The starting design is a 91-residue minibinder against a BolA family transcriptional regulator from Pseudomonadota. Its second helix lies across the target's helical face, a later loop pairs backbone to backbone with a target strand, and its last helix reaches a histidine-rich patch. All structures and effects on binding described here are computer predictions, not measurements.

Target sequence: MTRRDQISQSLTHAFSPFVLEVIDESHKHAGHSGVPEGSSETHFKVKIGAEKLSTLSRVQAHRLINDVLKSFFEEGLHALSIEIMVS

Starting binder: QSLKNLSPEQRKLIKKIQKLQLKIIKKYLKDDKELQELGELMVEYAPYGLARLSPKELEKLIEKLEKEPEIIIKNIEGFVMKPDYKEIINQ

Computed backbone of the complex, before any changes:
């Protein structure tokens, strides 16, 4: 199971989102300093919309998402950007 | 790299980086409370991204942020929750 799938499963379990896109952007960083050529599953963009997140301030929503995903940084995730989607 | 496996030197330098990031956020985002709070959240979680760096790389990051503090501001404005700090060192 890919890290993309693991992130998707974790976010689905935590938030039951009405929209979720987990995009591996590692190829955009290949050959840059610190990112070996051919690297995968190190840089992700997450687009997520969920009713649980919609009731929170932007900061609180980012906190919950960050809590769910923080263990992935210990396992090889280098960077994460998040776009919170409205319904 | 688990946060529990950090060397004492890494822990000291990571704390110094977090203090520097907060100083930058307070200085450059004082008029935007939401972005300031988002930046503070990014700093709270920064050790998870910084743990990948050796003490020598952490020292290079301190120098980079002192010279170019707006890198942190641009990340916050772009909602980069966890920037790639190794890339920042080499920009």

Each round alters the parent, meaning the best design so far.

## Round 1: Met81

Q: What happens on changing the binder's methionine 81 to alanine?

A: The substitution is predicted to boost binding, and it joins the parent. This loop residue gives up contact with target His62 but keeps its backbone hydrogen bond to Leu80 and nestles against Leu80 and Ile82. A smaller side chain may let the loop settle against the strand.

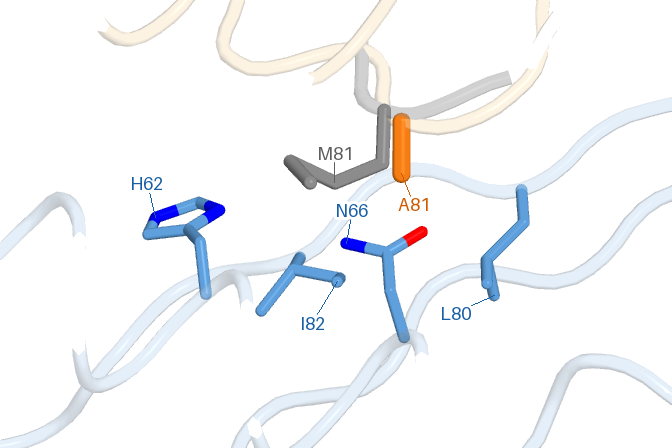
Methionine 81 to alanine, with the old side chain gray, the new one orange, and target His62, Leu80 and Ile82 blue. Only one of the repeated predictions is pictured each time, with dashes for its possible hydrogen bonds; the text counts only contacts that most of the models share.

## Round 2: Leu3 and Phe79

Q: What about leucine 3 to valine with phenylalanine 79 to glutamate?

A: The pair brings a predicted gain, and both carry forward. Glu79 preserves phenylalanine's contacts with target Arg58, His62 and Ile82 while adding a salt bridge to Arg58. Val3 forms a backbone hydrogen bond to target Glu74, which leucine only grazed. Either could be responsible.

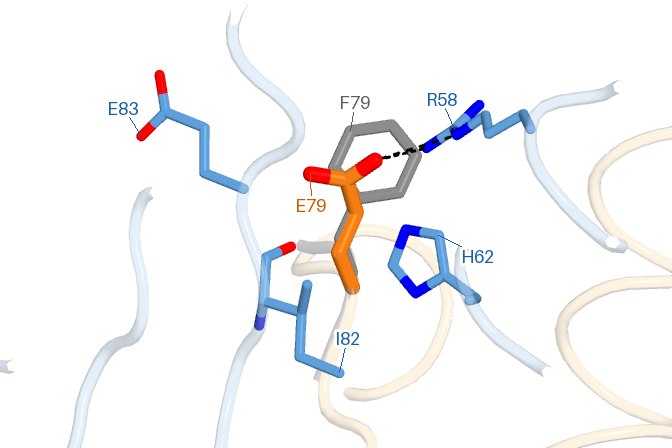
Phenylalanine 79 to glutamate, beside target Arg58, His62 and Ile82.

## Round 3: Ala81 and Pro83

Q: How do alanine 81 to tyrosine and proline 83 to tryptophan fare?

A: They are predicted to diminish binding sharply, so the parent stands. Tyr81 reaches target His62 and Asn66, while Trp83, like proline, hardly meets the target. Between them, binder Lys82 loses its hold on target His78, suggesting that added bulk disturbs the loop.

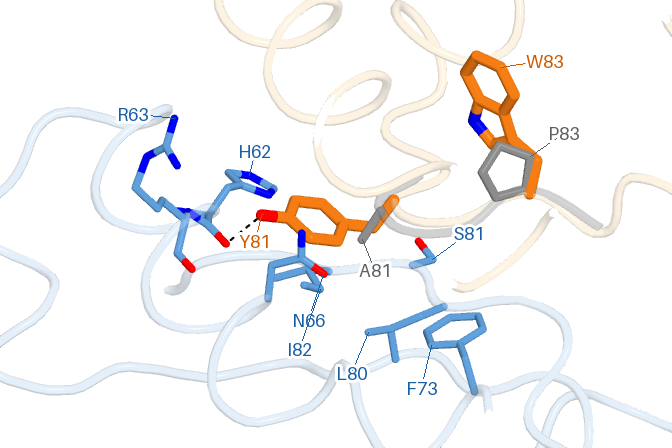
Alanine 81 to tyrosine and proline 83 to tryptophan, with target His62, Asn66 and Leu80.

## Round 4: Glu34 and Leu41

Q: What follows from glutamate 34 to alanine plus leucine 41 to tyrosine?

A: A large predicted loss, and neither is kept. Ala34 forfeits the salt bridge to target Arg58. Tyr41 trades target Arg63 for Val59 and a hydrogen bond to Asn66, while nearby binder Tyr45 leaves target Lys70. This round cannot separate the two effects.

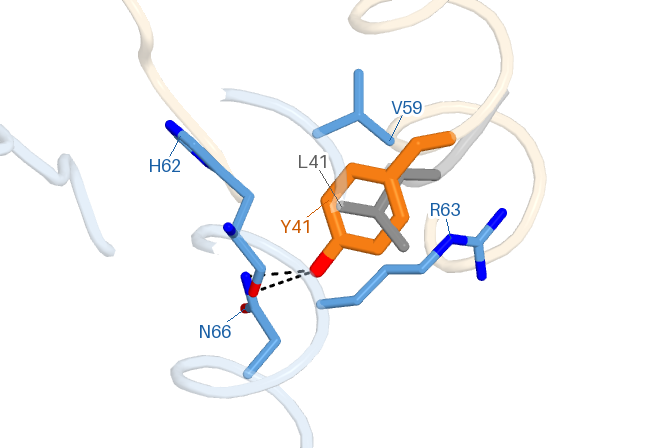
Leucine 41 to tyrosine, among target Val59, His62, Arg63 and Asn66.

## Round 5: Glu44

Q: What does glutamate 44 to methionine do?

A: Predicted binding is about the same, and the parent stays. A salt bridge to target Arg63 becomes simple side-chain contact, so that charge pair appears dispensable.

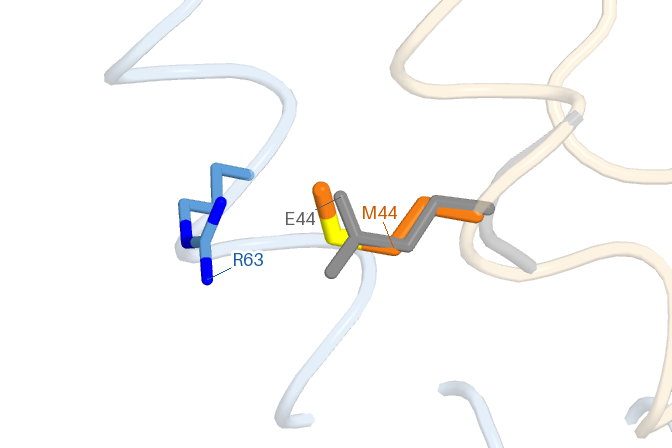
Glutamate 44 to methionine, next to target Arg63.

## Round 6: Ala81

Q: How does alanine 81 to phenylalanine turn out?

A: It is predicted to diminish binding greatly, so alanine remains. The ring reaches target His62 and Asn66, and binder Lys82 again loses target His78. With no accompanying substitution, this points to a site too cramped for an aromatic ring.

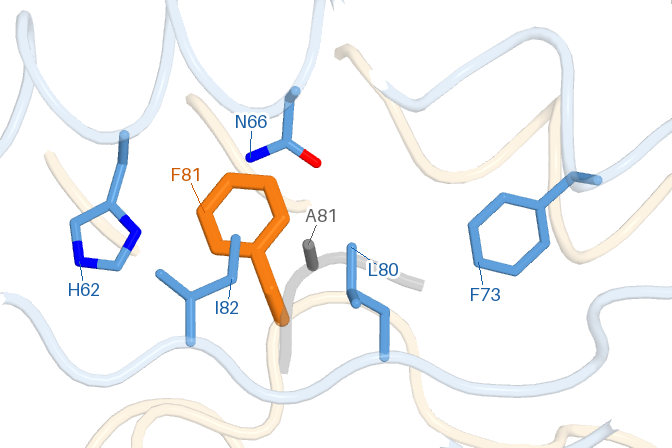
Alanine 81 to phenylalanine, near target His62, Asn66 and Ile82.

## Round 7: Leu35 and Glu37

Q: What comes of leucine 35 to alanine with glutamate 37 to aspartate?

A: Little changes in predicted binding, and neither is adopted. Leu35 only brushed target Arg58, so alanine has little to lose, and the shorter Asp37 still reaches target Val59.

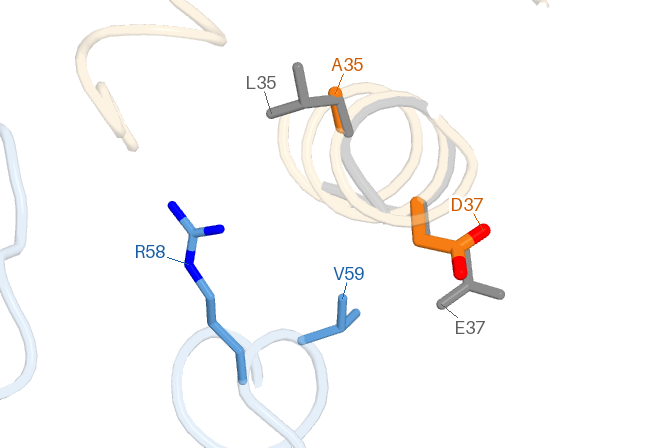
Leucine 35 to alanine and glutamate 37 to aspartate, by target Arg58 and Val59.

## Round 8: Tyr45 and Asp84

Q: And tyrosine 45 to arginine with aspartate 84 to glutamine?

A: The predicted loss is large, and the parent stands. Arg45 forms a salt bridge with target Asp67 but lacks tyrosine's contact with Lys70, while Gln84 lets go of target His43 and His78. The binder shifts, breaking Glu79's salt bridge and Ala81's backbone hydrogen bond, which may outweigh the new charge pair.

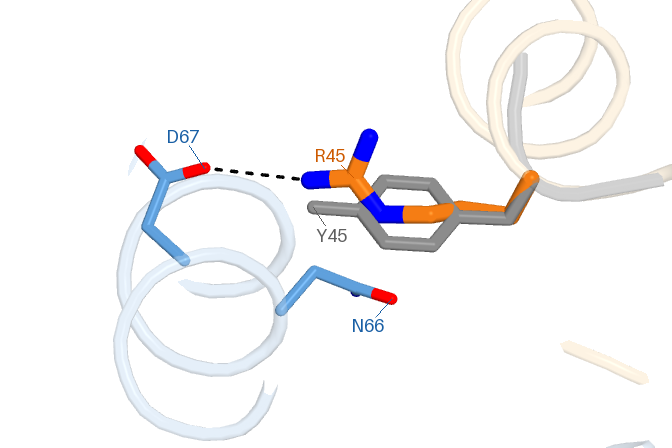
Tyrosine 45 to arginine near target Asn66 and Asp67, with the old binder overlaid on the new pose.

## Round 9: Ser2

Q: What is the effect of serine 2 to aspartate?

A: Predicted binding holds level, so serine stays. Both side chains merely skim target Glu74, perhaps too loosely for the added charge to matter.

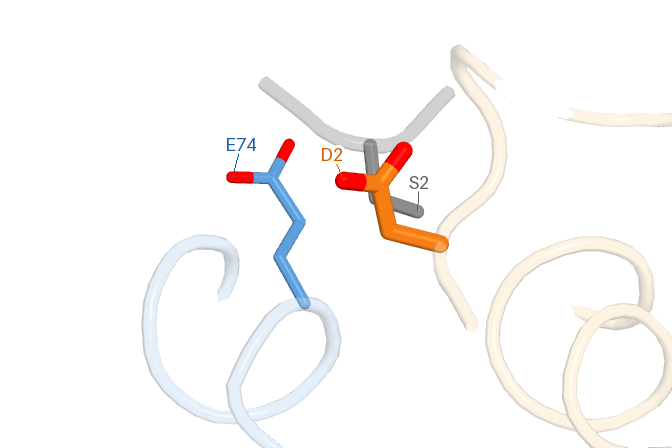
Serine 2 to aspartate, beside target Glu74.

## Round 10: Glu37 and Asp84

Q: How about glutamate 37 to glutamine and aspartate 84 to glutamate?

A: The prediction is essentially unchanged, and neither is kept. Gln37 still rests on target Val59, but Glu84 loses target His43 and His78. The binder shifts, losing Glu79's salt bridge, though new hydrogen bonds to target Phe73 and Glu74 may compensate.

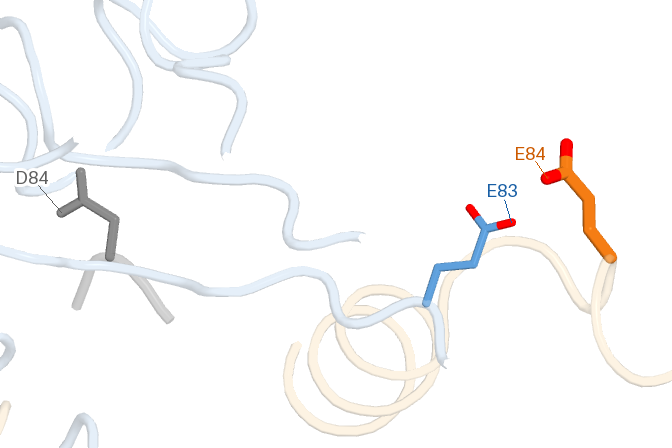
Aspartate 84 to glutamate near target Glu83, with the old binder overlaid on the new pose.

## Round 11: Glu44

Q: What does glutamate 44 to lysine bring?

A: No clear predicted gain or loss, so the parent remains. Lysine replaces the salt bridge with a positive charge beside target Arg63. Tolerance of even this reversal suggests that position 44 contributes little.

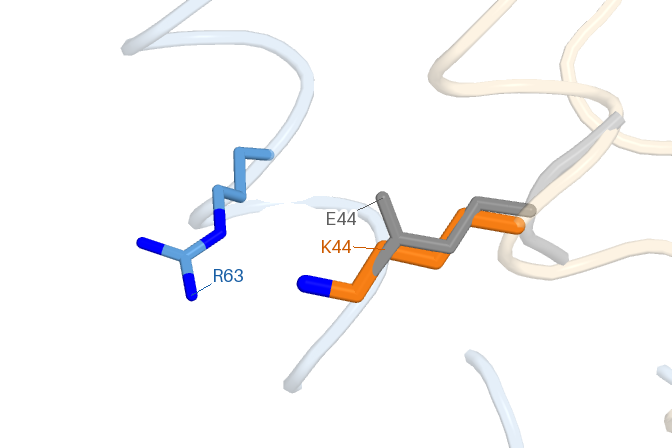
Glutamate 44 to lysine, next to target Arg63.

## Round 12: Lys82

Q: How does lysine 82 to methionine fare?

A: It is predicted to boost binding and enters the parent. Met82 drops lysine's hydrogen bonds to the backbone of target Leu77 and His78, but retains contact with Phe73 and backbone pairing with Leu80. An uncharged, flexible chain plausibly suits this hydrophobic spot better.

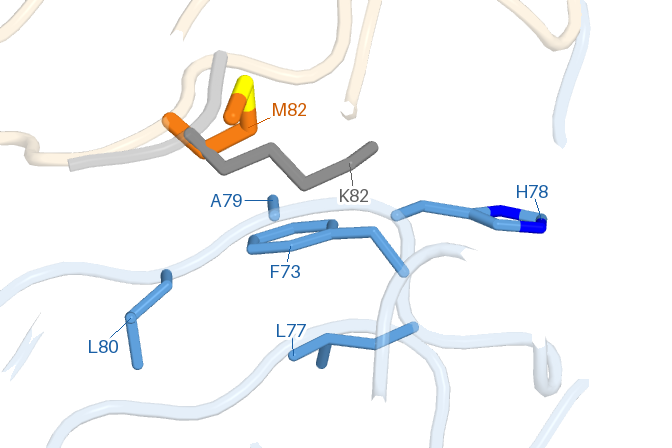
Lysine 82 to methionine, with target Phe73, Leu77, His78 and Leu80.

## Round 13: Leu41 and Met82

Q: What happens with leucine 41 to tyrosine plus methionine 82 to tryptophan?

A: A steep predicted loss rules the pair out. Tyr41 adds a hydrogen bond to target Asn66, and Trp82 spreads beyond target Phe73 onto Asn66, Lys70 and Leu80. Binder Tyr45 no longer lies against target Asp67 and Lys70, as though crowded aside.

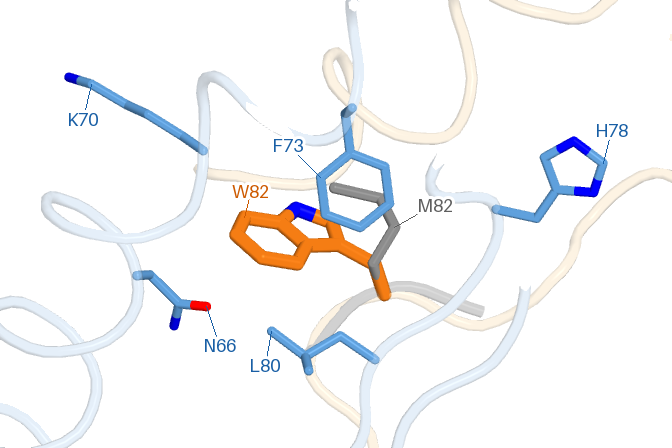
Methionine 82 to tryptophan, among target Asn66, Lys70, Phe73 and Leu80.

## Round 14: Glu34

Q: What about glutamate 34 to tyrosine?

A: Predicted binding scarcely moves, and glutamate stays. Tyrosine hydrogen bonds to target Arg58 and leans on Val59, apparently a fair exchange for the salt bridge.

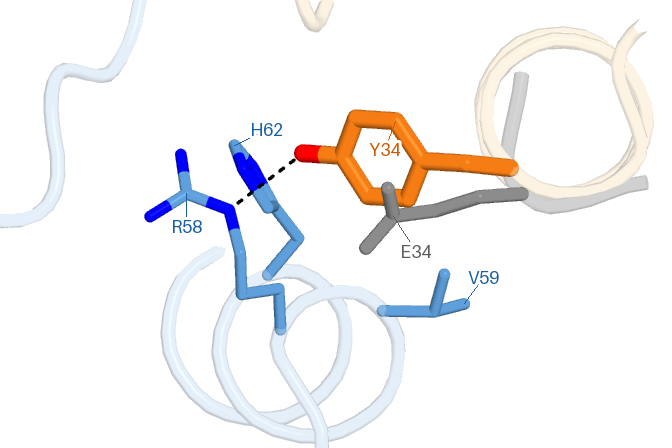
Glutamate 34 to tyrosine, by target Arg58 and Val59.

## Round 15: Ser2 and Leu41

Q: Where do serine 2 to histidine and leucine 41 to asparagine lead?

A: To about the same predicted binding, so neither is adopted. His2 maintains serine's hydrogen bond to target Glu74, while Asn41 keeps target Arg63 but loses His62. Position 41 seems not to require a hydrophobic side chain.

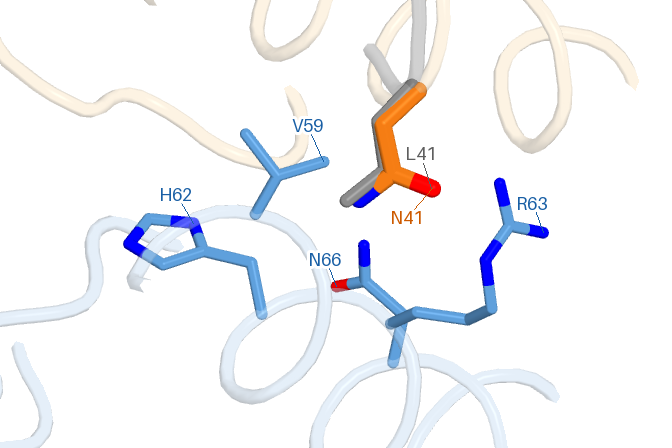
Leucine 41 to asparagine, near target His62 and Arg63.

## Round 16: Glu34 and Glu87

Q: What results from glutamate 34 to alanine with glutamate 87 to tyrosine?

A: The pair is predicted to be neutral, and the parent stands. Ala34 again loses the salt bridge to target Arg58, and Tyr87 exchanges hydrogen bonds to target His29 and His43 for contact with His32. This makes Tyr41 the likelier cause of the loss in round 4.

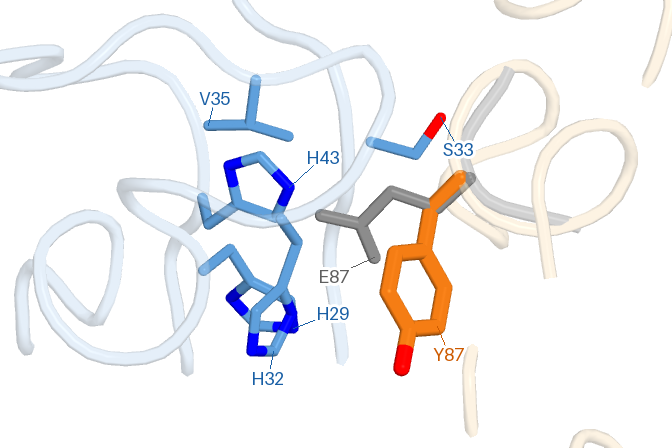
Glutamate 87 to tyrosine, with target His29, His32 and His43.

## Round 17: Met82

Q: What does methionine 82 to tryptophan do alone?

A: It is predicted to diminish binding, so methionine remains. The ring again extends to target Asn66, Lys70 and Leu80, while binder Ala81 loses its snug fit against Leu80, possibly through crowding. The loss is milder than in round 13, implying that Tyr41 adds its own penalty.

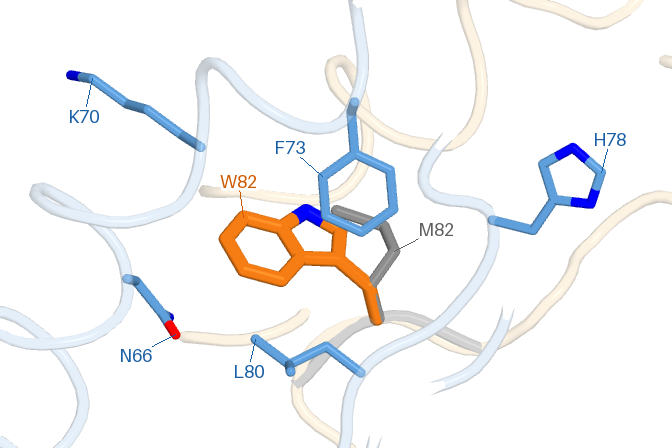
Methionine 82 to tryptophan, beside target Asn66, Lys70, Phe73 and Leu80.

## Round 18: Glu79

Q: How does glutamate 79 to glycine turn out?

A: Predicted binding is much the same, and glutamate stays. The salt bridge to target Arg58 disappears, but the backbone hydrogen bond to Ile82 survives. The backbone may matter most here, which cautions against crediting that salt bridge for round 2.

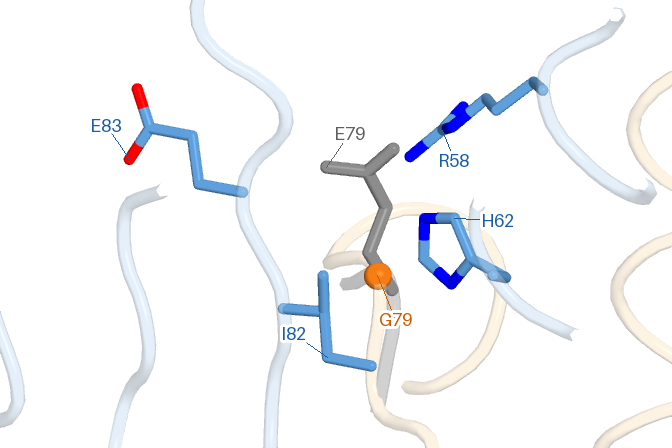
Glutamate 79 to glycine, near target Arg58 and Ile82.

## Round 19: Arg52 and Ala81

Q: What comes of arginine 52 to leucine with alanine 81 to methionine?

A: The result is a predicted loss, and neither is kept. Leu52 touches target His78 without arginine's hydrogen bond, and Met81 leaves target Leu80 and Ile82 for His62. Undoing round 1 is a plausible cause, though Leu52 may contribute.

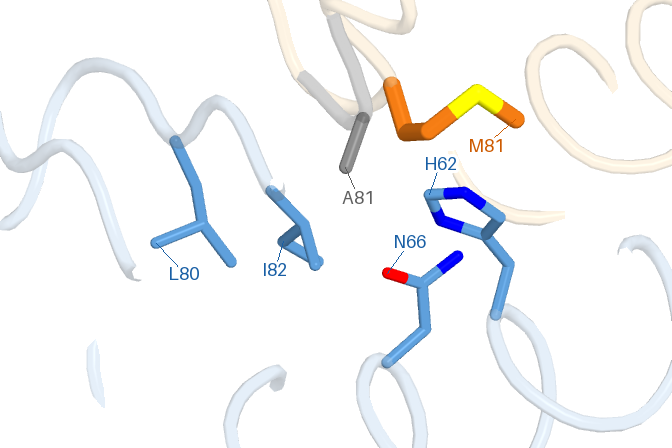
Alanine 81 to methionine, with target His62, Leu80 and Ile82.

## The best design and its lessons

The best design comes from round 12 and shows a large predicted gain over the start. It carries leucine 3 to valine, phenylalanine 79 to glutamate, methionine 81 to alanine and lysine 82 to methionine.

Final binder: QSVKNLSPEQRKLIKKIQKLQLKIIKKYLKDDKELQELGELMVEYAPYGLARLSPKELEKLIEKLEKEPEIIIKNIEGEVAMPDYKEIINQ

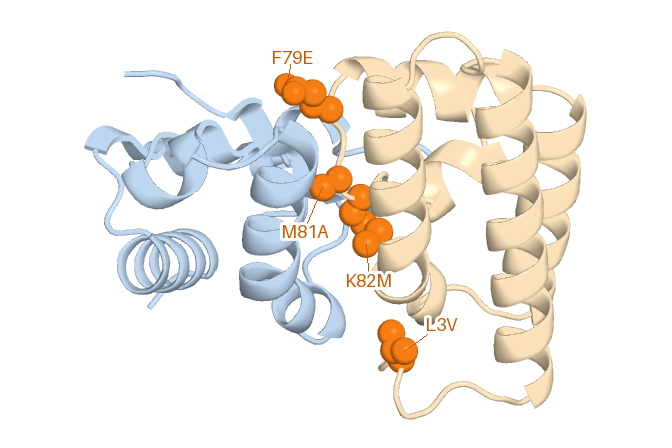
The final complex, with the target pale blue, the binder pale orange and side chains that differ from the start as orange spheres.

The predictions favor a binder loop, at positions 79 to 82, whose backbone pairs with target Leu80 and Ile82. It does best with a small alanine at 81 and a flexible, hydrophobic methionine at 82 against target Phe73. Position 79 accepts glutamate or glycine.

On the binder's second helix, the favored design keeps a medium-sized residue at 41, Tyr45 and Tyr48 along the target surface from Asn66 to Phe73, and Arg52 at target His78, although the individual worth of those last three is untested. Binder positions 2, 34, 37 and 44 tolerate change, even when a salt bridge is lost.

The predictions argue against aromatic rings at 81, tryptophan at 82 and tyrosine at 41. Each reaches target Asn66 and makes new contacts, yet seems to unsettle the neighbors that already fit.